# Mutating an antibody Fv against a stress-response A/B barrel protein

The target was a stress-response A/B barrel domain-containing protein from Gelatoporiaceae.

Target sequence: MTVQHIVIAKFRNDESDEAKEQVFEKLSQLLGGIPAIKDFHVGPPILPGGARGFDFGMTLRFDDTEGFFEYVQHPNHEKIIAYLQPIVKESIAYPVDSPAQSKL

Starting Fv, numbered sequentially along each chain: VH: EVQLVQSGAEVKKPGASVKVSCKASGYTLTPDDAHWVRQAPGQGLEWMGRIDIGSGDTNYAQKFQGRVTMTRDTSISTAYMELSRLRSDDTAVYYCARRFFGYWGQGTLVTVSS VL: QSVLTQPPSVSEAPRQRVTISCSGSSSKFESLKFHWYQQLPGKAPKLLIYYNKKRKAGVSDRFSGSKSGTSASLAISGLQSEDEADYYCAASDDGMRYVVFGGGTKLTVL

Predicted structure:
Amino acid sequence: MTVQHIVIAKFRNDESDEAKEQVFEKLSQLLGGIPAIKDFHVGPPILPGGARGFDFGMTLRFDDTEGFFEYVQHPNHEKIIAYLQPIVKESIAYPVDSPAQSKL
Amino acid sequence: EVQLVQSGAEVKKPGASVKVSCKASGYTLTPDDAHWVRQAPGQGLEWMGRIDIGSGDTNYAQKFQGRVTMTRDTSISTAYMELSRLRSDDTAVYYCARRFFGYWGQGTLVTVSS
Amino acid sequence: QSVLTQPPSVSEAPRQRVTISCSGSSSKFESLKFHWYQQLPGKAPKLLIYYNKKRKAGVSDRFSGSKSGTSASLAISGLQSEDEADYYCAASDDGMRYVVFGGGTKLTVL
Repeated sequence: MTVQHIVIAKFRNDESDEAKEQVFEKLSQLLGGIPAIKDFHVGPPILPGGARGFDFGMTLRFDDTEGFFEYVQHPNHEKIIAYLQPIVKESIAYPVDSPAQSKL
Repeated sequence: EVQLVQSGAEVKKPGASVKVSCKASGYTLTPDDAHWVRQAPGQGLEWMGRIDIGSGDTNYAQKFQGRVTMTRDTSISTAYMELSRLRSDDTAVYYCARRFFGYWGQGTLVTVSS
Repeated sequence: QSVLTQPPSVSEAPRQRVTISCSGSSSKFESLKFHWYQQLPGKAPKLLIYYNKKRKAGVSDRFSGSKSGTSASLAISGLQSEDEADYYCAASDDGMRYVVFGGGTKLTVL
């Protein structure tokens, strides 16, 4: 049973492309240090007109719920929250339980 | 760093209701829930139920089904627990625990006495 | 009817090792996940161990958890006076939607 975790977020202020890339690099460094995450992607929407003002997203894959909770309790997760708190005004976090994924 | 602040102590009469709040200070980008756990004087921990902060889905311990209601307000990162038809054996410290028990509030003393 | 049983108290000398047991009342506990909490006098509980053996960040590696069948154990090595507290086990389903706590164990370091 796989867990797919989806996060989308809005910046507090408009950011240059260079500033956004620095954010994505920092997030990637922190996420890459969490062994429970088997795959992750961070980046802006390819269709910003439909993104309802959300500026970037990330997807995280875990083999199971144990891996998801390891991520929730990991020190790098706390660092990610602290890093994003001053620069993100709104986010949606949606961990998808994927038993139906195996049937499709 | 997340800190949880619960509402202040309450004194209630039998038959009344109490609503306790639990606010997360700081911003969160992660899945969150609120568990409510009570502890009567000199006793152990007793799980009452939980609410998923994102969806509002609830799960209650059988003992409290029908008397407890858990809600949340995502705009202020606050979870609520309401216990109705109070009786003297509901006197306890009520704790909230968030992010799957990773963080605990300071506790709220509810005293039920006539 | 799900009950977790812990000894009411345990004691051990400083620098020694102690184990606190937690026994499930039925075979249902074989599929459940065990968690451990420390409650210092007058304080809120604190997560130590989750998902049987995973340690919360910031918790000393002197604390370890294990599960065997329907039972779980918390081990504390190198006992210190600061470890005097009540310790609770809990069990839950994978998603922590339903939880039961044990009765708690008072640890005394003598």

All structures and binding effects here were computed predictions, not experimental measurements.

## Trial 1

Heavy-chain Leu29Ile (CDR-H1)/light-chain Tyr50Trp (framework)/Gly95Gln (CDR-L3) were applied to the starting design, which had no reliable placement on the target. In this variant, the binder's predicted hold was weaker. Its placement was also uncertain, so contacts offered no explanation.

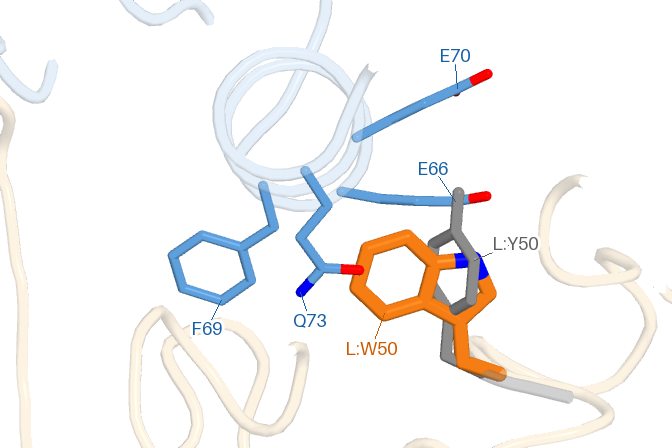
Light-chain Tyr50Trp near target Phe69 and Glu70, with the old binder overlaid on the new pose (old side chain gray, new orange, target blue). The close-ups each come from a single predicted structure, whose polar contacts are dashed; some don't hold up in repeat predictions, and the text doesn't count them.

## Trial 2

Light-chain Tyr50Phe/Lys54His (CDR-L2) also began from the unplaced starting design. The thing to know about this pair is that it strengthened the predicted interaction, making it the current lead.

A defined pose emerged on a target helix: Phe50 rested against target Glu70 and Gln73, while His54 touched target Glu66 and Glu70 and hydrogen-bonded to Glu66. Dropping tyrosine's hydroxyl may have eased burial of the ring, but neither mutation was tested alone.

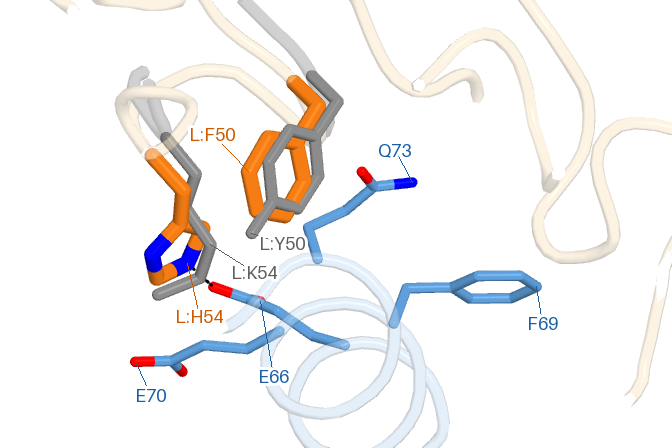
Light-chain Tyr50Phe/Lys54His with target Glu66, Phe69, Glu70 and Gln73.

## Trial 3

Heavy-chain Pro31Glu/light-chain Ala57Val replaced a CDR-H1 proline touching target Ala93 and a CDR-L2 alanine touching target Pro75. The result was a looser predicted binder than the current lead. It could no longer be placed reliably, perhaps because a charge suited the nonpolar strand site poorly or valine crowded the target proline.

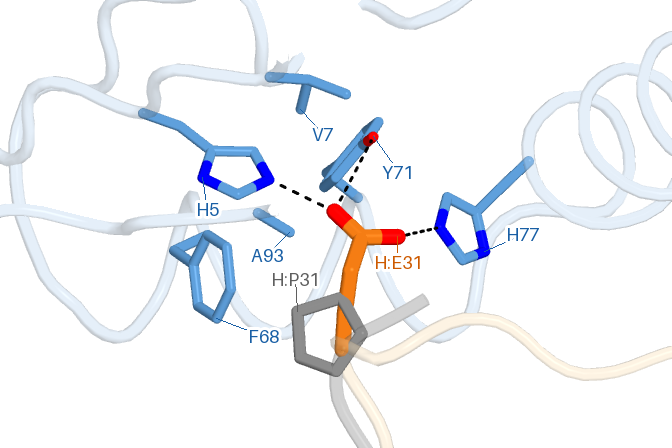
Heavy-chain Pro31Glu near target His5, Phe68 and Ala93.

## Trial 4

Light-chain His54Lys/Lys56Pro altered CDR-L2, where His54 hydrogen-bonded to target Glu66 and Lys56 to target Gln73. The computed verdict was a probable impairment. The pose became uncertain. Proline cannot donate a hydrogen bond and restricts the backbone, though losing the histidine may also have mattered.

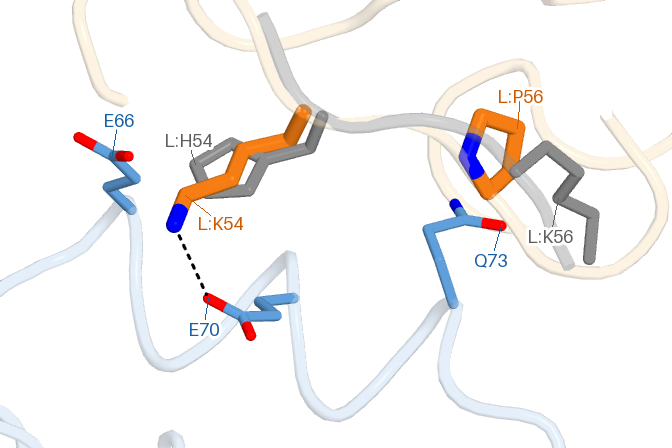
Light-chain His54Lys/Lys56Pro with target Glu66, Glu70 and Gln73.

## Trial 5

Next came heavy-chain Gly26Glu/Phe100Asp/light-chain Phe50Lys. Gly26 in CDR-H1 grazed target Gln85, Phe100 in CDR-H3 lay against target Phe69 and Val72, and Phe50 met target Glu70 and Gln73. These mutations hurt predicted binding badly and left no dependable pose. Exchanging interface rings for charges probably sacrificed nonpolar contact while adding a desolvation cost.

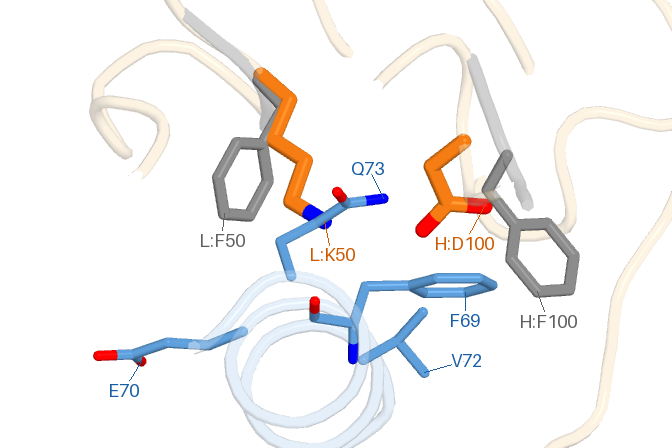
Heavy-chain Phe100Asp/light-chain Phe50Lys, overlaid on the earlier pose, near target Phe69, Glu70, Val72 and Gln73.

## Trial 6

Heavy-chain Gly26Thr/light-chain Phe50Ile/Ala57Phe changed residues beside target Gln85, Glu70/Gln73 and Pro75, respectively. In the prediction, the change seemed to hurt greatly. The binder's position was again unresolved. Isoleucine may have been a poor substitute for a flat ring, and phenylalanine too bulky for alanine's place.

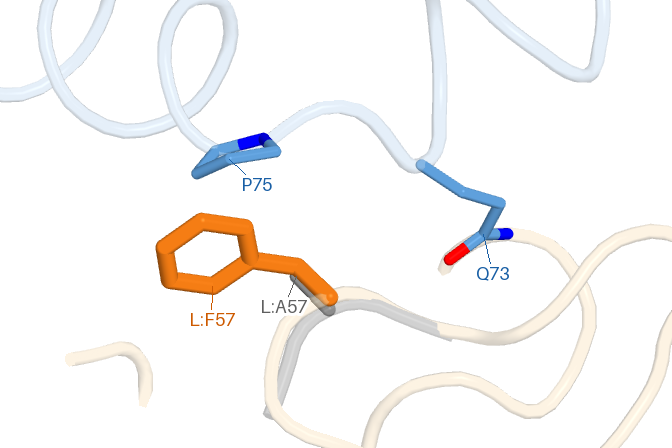
Light-chain Ala57Phe, overlaid on the earlier pose, near target Gln73 and Pro75.

## Trial 7

Heavy-chain Gly26Thr/Tyr27Ile replaced CDR-H1 residues that only brushed target Gln85. In this variant, the predicted hold on the target was stronger, and it became the current lead.

Thr26 contacted target Ile81 and Gln85, Ile27 made a backbone hydrogen bond to target Gln85, and heavy-chain Leu29 gained contact with target Ile81. The pair apparently seated the loop more closely against the helix.

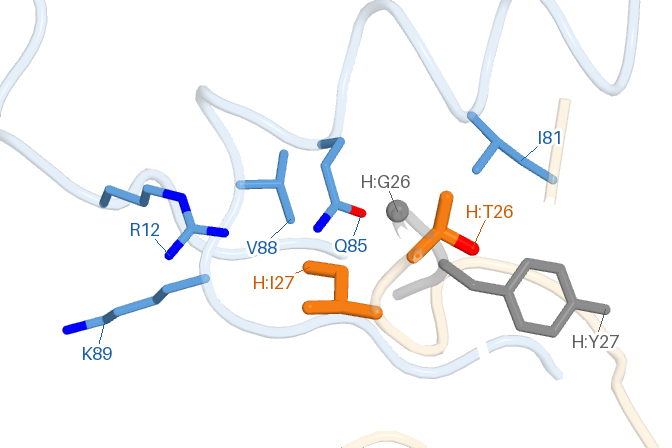
Heavy-chain Gly26Thr/Tyr27Ile near target Ile81, Gln85 and Val88, with the old binder overlaid on the new pose.

## Trial 8

This trial combined heavy-chain Thr26Gly/Leu29Phe/light-chain Met96Leu. Thr26 touched target Ile81 and Gln85. Leu29 sat among target Ile81, Leu84 and Val88, with a backbone hydrogen bond to target Ser91, and Met96 in CDR-L3 skimmed target Phe69. The combination weakened the predicted interaction.

Phe29 filled the same hydrophobic patch and Leu96 reached target Phe69, but Gly26 made little contact. Backbone hydrogen bonds from heavy-chain position 29 to target Ser91 and from heavy-chain Phe100 to target Gln73 disappeared, which may have offset the added packing.

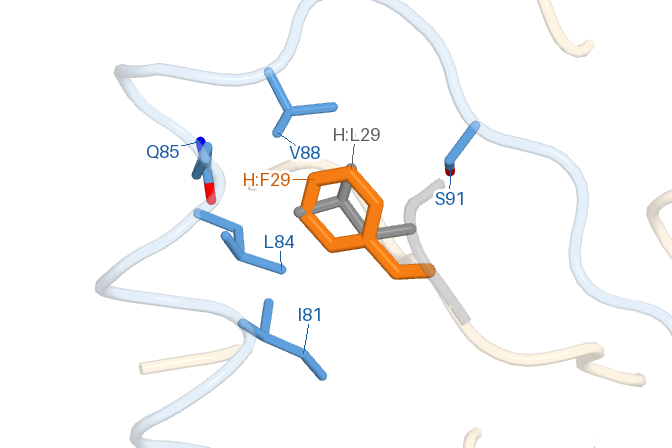
Heavy-chain Leu29Phe with target Ile81, Leu84, Val88 and Ser91.

## Trial 9

Heavy-chain Arg99Lys/light-chain Lys56Tyr changed residues that both hydrogen-bonded to target Gln73. Arg99, in CDR-H3, did so through the backbone and also formed a salt bridge with target Glu78. The resulting binder was predicted to be much looser than the current lead. With no trustworthy pose, the contacts could not show why.

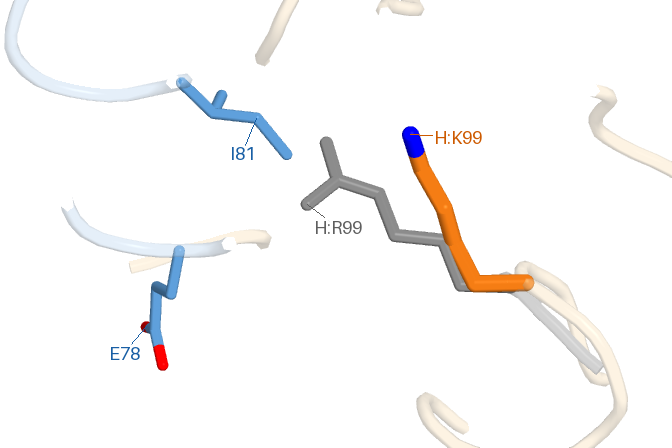
Heavy-chain Arg99Lys with target Glu78 and Ile81.

## Trial 10

Heavy-chain Leu29Phe/Arg99Ala/light-chain His54Lys altered the leucine beside target Leu84, the arginine paired with target Glu78, and the histidine hydrogen-bonded to target Glu66 and Glu70. The modelled effect on binding was a probable impairment.

Phe29 now met target Val7, Leu84 and Ser91, and Lys54 formed salt bridges with target Glu66 and Glu70. Ala99, however, could not pair with target Glu78, a plausible cost that the new salt bridges did not repay.

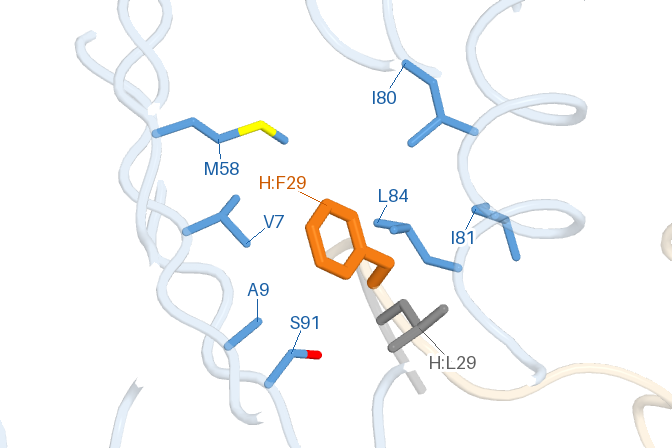
Heavy-chain Leu29Phe near target Val7, Leu84 and Ser91.

## Trial 11

Heavy-chain Thr26Gly/Leu29Phe/Arg99Lys revisited residues touching target Gln85, the Ile81/Leu84/Val88 patch and Glu78, respectively. Together they helped predicted binding, and the variant became the current lead.

Gly26 made little contact, while Phe29 covered the patch. Lys99 kept the salt bridge, lay against target Val72, His77 and Ile81, and added hydrogen bonds to target His77 and the Val72 backbone. Trial 8 shared the CDR-H1 mutations, so the difference lay in gaining Lys99, keeping light-chain Met96, or both.

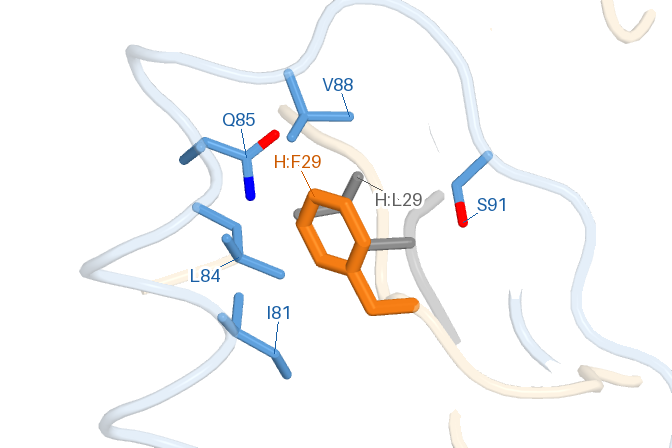
Heavy-chain Leu29Phe with target Ile81, Leu84, Gln85, Val88 and Ser91.

## Trial 12

In heavy-chain Asp33Glu/light-chain Lys56Tyr/Gly95Ser, Asp33 in CDR-H1 had no lasting target contact, Lys56 touched target Gln73, and Gly95 grazed target Phe69. The change seemed to help predicted binding greatly and was carried forward as the current lead.

Tyr56 stayed against target Gln73 and hydrogen-bonded to target Glu78, while Glu33 and Ser95 added no direct contact. Heavy-chain Ile27 reached target Val88 and Lys89, and heavy-chain Lys99 traded its hydrogen bond with target His77 for one with Gln73. Tyrosine was a plausible contributor, but its pairing with Lys99 had fared badly in trial 9, suggesting that the surrounding residues mattered.

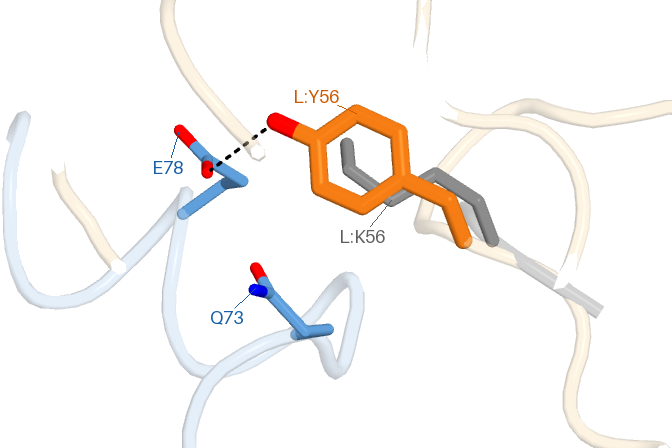
Light-chain Lys56Tyr with target Gln73 and Glu78.

## Trial 13

Heavy-chain Phe100Ile/light-chain Phe50Tyr/His54Lys replaced both phenylalanines touching target Phe69 and the histidine bonded to target Glu66. In this variant, the predicted hold was far weaker. No reliable pose remained, consistent with undoing trial 2 while also removing the CDR-H3 ring.

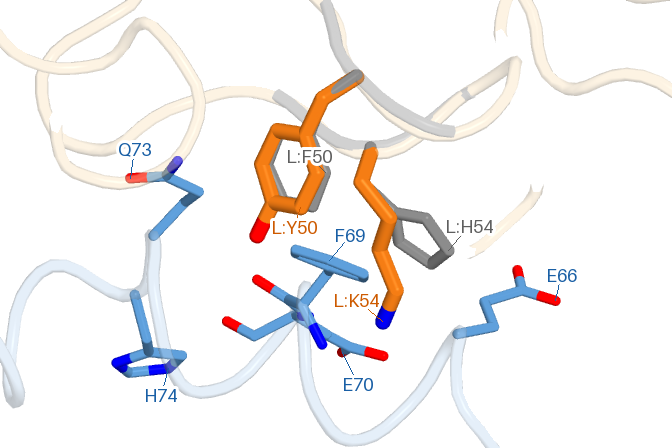
Light-chain Phe50Tyr/His54Lys, overlaid on the earlier pose, near target Glu66, Phe69, Glu70 and Gln73.

## Trial 14

Heavy-chain Pro31Ile/light-chain Phe50Val changed the proline nestled among target His5, Phe68, Ala93 and Pro95 and the ring against target Phe69, Glu70 and Gln73. The pair sharply weakened the predicted interaction, and the placement became uncertain. Both replacements were hydrophobic, so shape or loop rigidity probably mattered too.

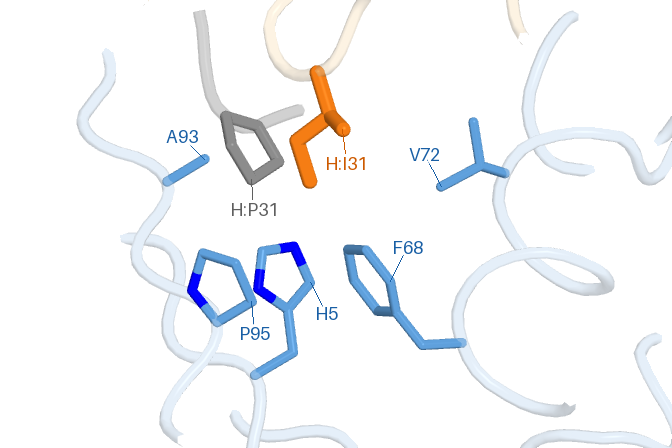
Heavy-chain Pro31Ile near target His5, Phe68, Ala93 and Pro95.

## Trial 15

Heavy-chain Gly26Ser/Phe29Trp/light-chain Ala57Val altered residues beside target Gln85, the hydrophobic patch and Pro75, respectively. Ala57 also made a backbone-to-backbone hydrogen bond with target Gln73. The result was a much looser predicted binder than the current lead.

Ser26 touched target Gln85, and Trp29 reached target Val7 but left Val88 and Ser91. Val57 lost the bond to target Gln73, and heavy-chain Ile27 lost its bond to target Gln85. The larger side chains probably displaced both loops.

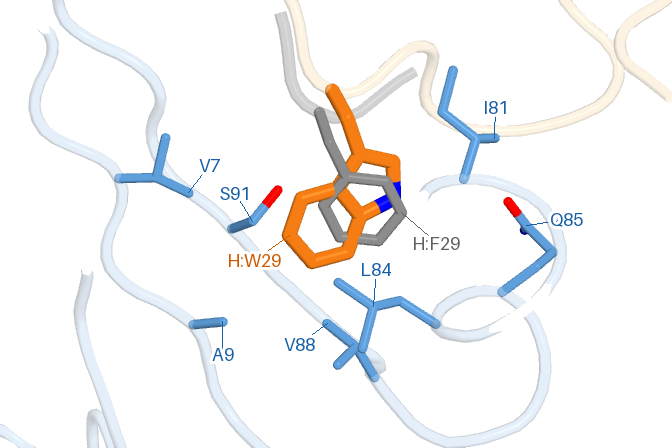
Heavy-chain Phe29Trp near target Val7, Ile81, Leu84 and Val88.

## Trial 16

Heavy-chain Gly26Asp/Ile27Val/Phe29Tyr reworked CDR-H1. Gly26 brushed target Gln85, Ile27 bonded to that residue and touched target Val88, Lys89 and Glu90, and Phe29 occupied the hydrophobic patch. The computed verdict was a probable large impairment.

Asp26 contacted target Gln85, but Val27 kept only faint contacts and Tyr29 lost target Ile81. Valine may have been too short, and tyrosine's hydroxyl unwelcome in a nonpolar site.

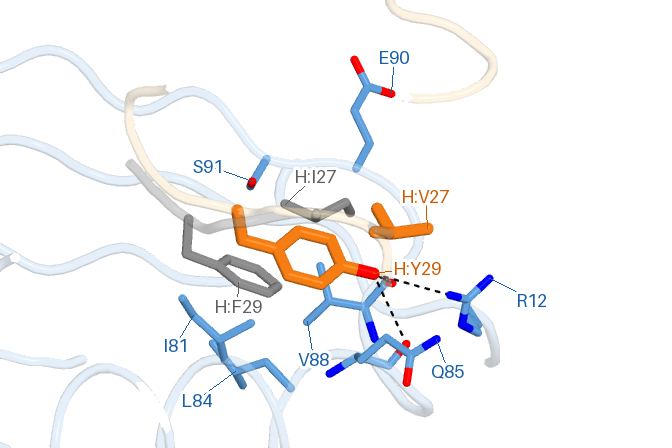
Heavy-chain Ile27Val/Phe29Tyr near target Ile81, Leu84, Gln85 and Val88.

## Trial 17

Heavy-chain Gly26Leu/Thr30Asp replaced the glycine skimming target Gln85 and the CDR-H1 threonine against target Val72. These mutations hurt predicted binding substantially.

Leu26 made little contact, while Asp30 hydrogen-bonded to target His77 and the loop gained backbone bonds to target His5, Gln85 and Ser91. However, heavy-chain Ile27, Phe29 and Pro31 lost target Glu90, Val88 and Phe68, respectively. The new polar contacts apparently could not replace that packing.

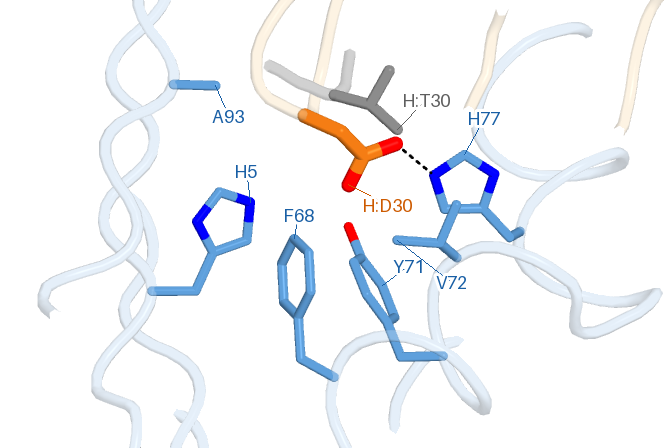
Heavy-chain Thr30Asp near target Phe68, Val72 and His77.

## Trial 18

In heavy-chain Gly26Arg/Lys99Ile/Gly102Thr, Gly26 grazed target Gln85, Lys99 engaged target Val72, Gln73, Glu78 and Ile81, and Gly102 in CDR-H3 brushed target Gln73. In the prediction, the change seemed to hurt greatly.

Arg26 touched target Gln85 and Thr102 hydrogen-bonded to target Gln73, but Ile99 lost the lysine's salt bridge and hydrogen bonds. Light-chain Ala57 also lost its bond to target Gln73. As in trial 10, removing the positive charge beside target Glu78 was a likely cost.

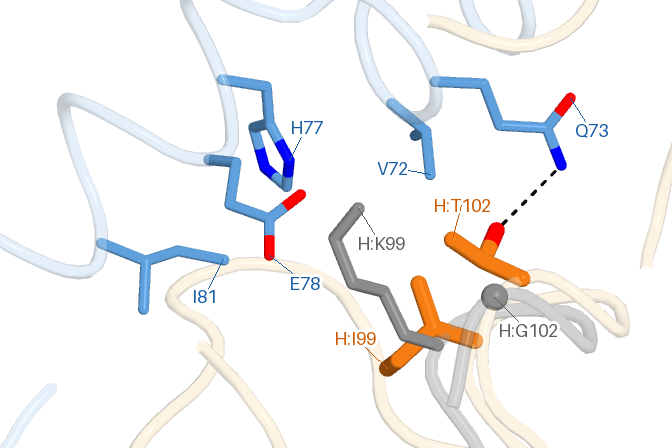
Heavy-chain Lys99Ile/Gly102Thr near target Val72, Gln73 and Glu78.

## The best design

The trial 12 variant was best overall, with a confidently modelled interface and far better predicted binding than the start. It carried heavy-chain Tyr27Ile/Leu29Phe/Asp33Glu/Arg99Lys and light-chain Tyr50Phe/Lys54His/Lys56Tyr/Gly95Ser.

Final sequence: VH: EVQLVQSGAEVKKPGASVKVSCKASGITFTPDEAHWVRQAPGQGLEWMGRIDIGSGDTNYAQKFQGRVTMTRDTSISTAYMELSRLRSDDTAVYYCARKFFGYWGQGTLVTVSS VL: QSVLTQPPSVSEAPRQRVTISCSGSSSKFESLKFHWYQQLPGKAPKLLIFYNKHRYAGVSDRFSGSKSGTSASLAISGLQSEDEADYYCAASDDSMRYVVFGGGTKLTVL

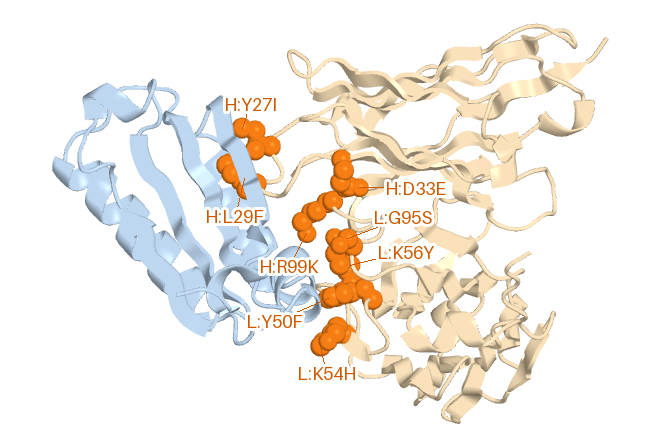
The final complex, with the target pale blue, the binder pale orange and side chains that differ from the start as orange spheres.

## What this target wants from a binder

Because mutations always came in groups, these preferences are inferences.

Along the target helix carrying Glu66, Phe69, Glu70 and Gln73, the predictions favored phenylalanine at light-chain 50 and heavy-chain 100, with a hydrogen-bonding histidine at light-chain 54. Near target Glu78, they favored a positive charge at heavy-chain 99, finally lysine, supported by hydrogen bonds from light-chain Tyr56 and heavy-chain Tyr103. A small alanine at light-chain 57 suited target Pro75 and allowed a backbone bond to target Gln73.

In CDR-H1, the predictions favored close nonpolar fit: Ile27 beside target Val88, Phe29 against target Ile81, Leu84 and Val88, and Pro31 among target His5, Phe68, Ala93 and Pro95.

They disfavored replacing the interface phenylalanines, enlarging light-chain Ala57, neutralizing heavy-chain 99 and trading packing for extra hydrogen bonds. Once heavy-chain Phe29 was in place, every variant that replaced heavy-chain Gly26 also fared much worse.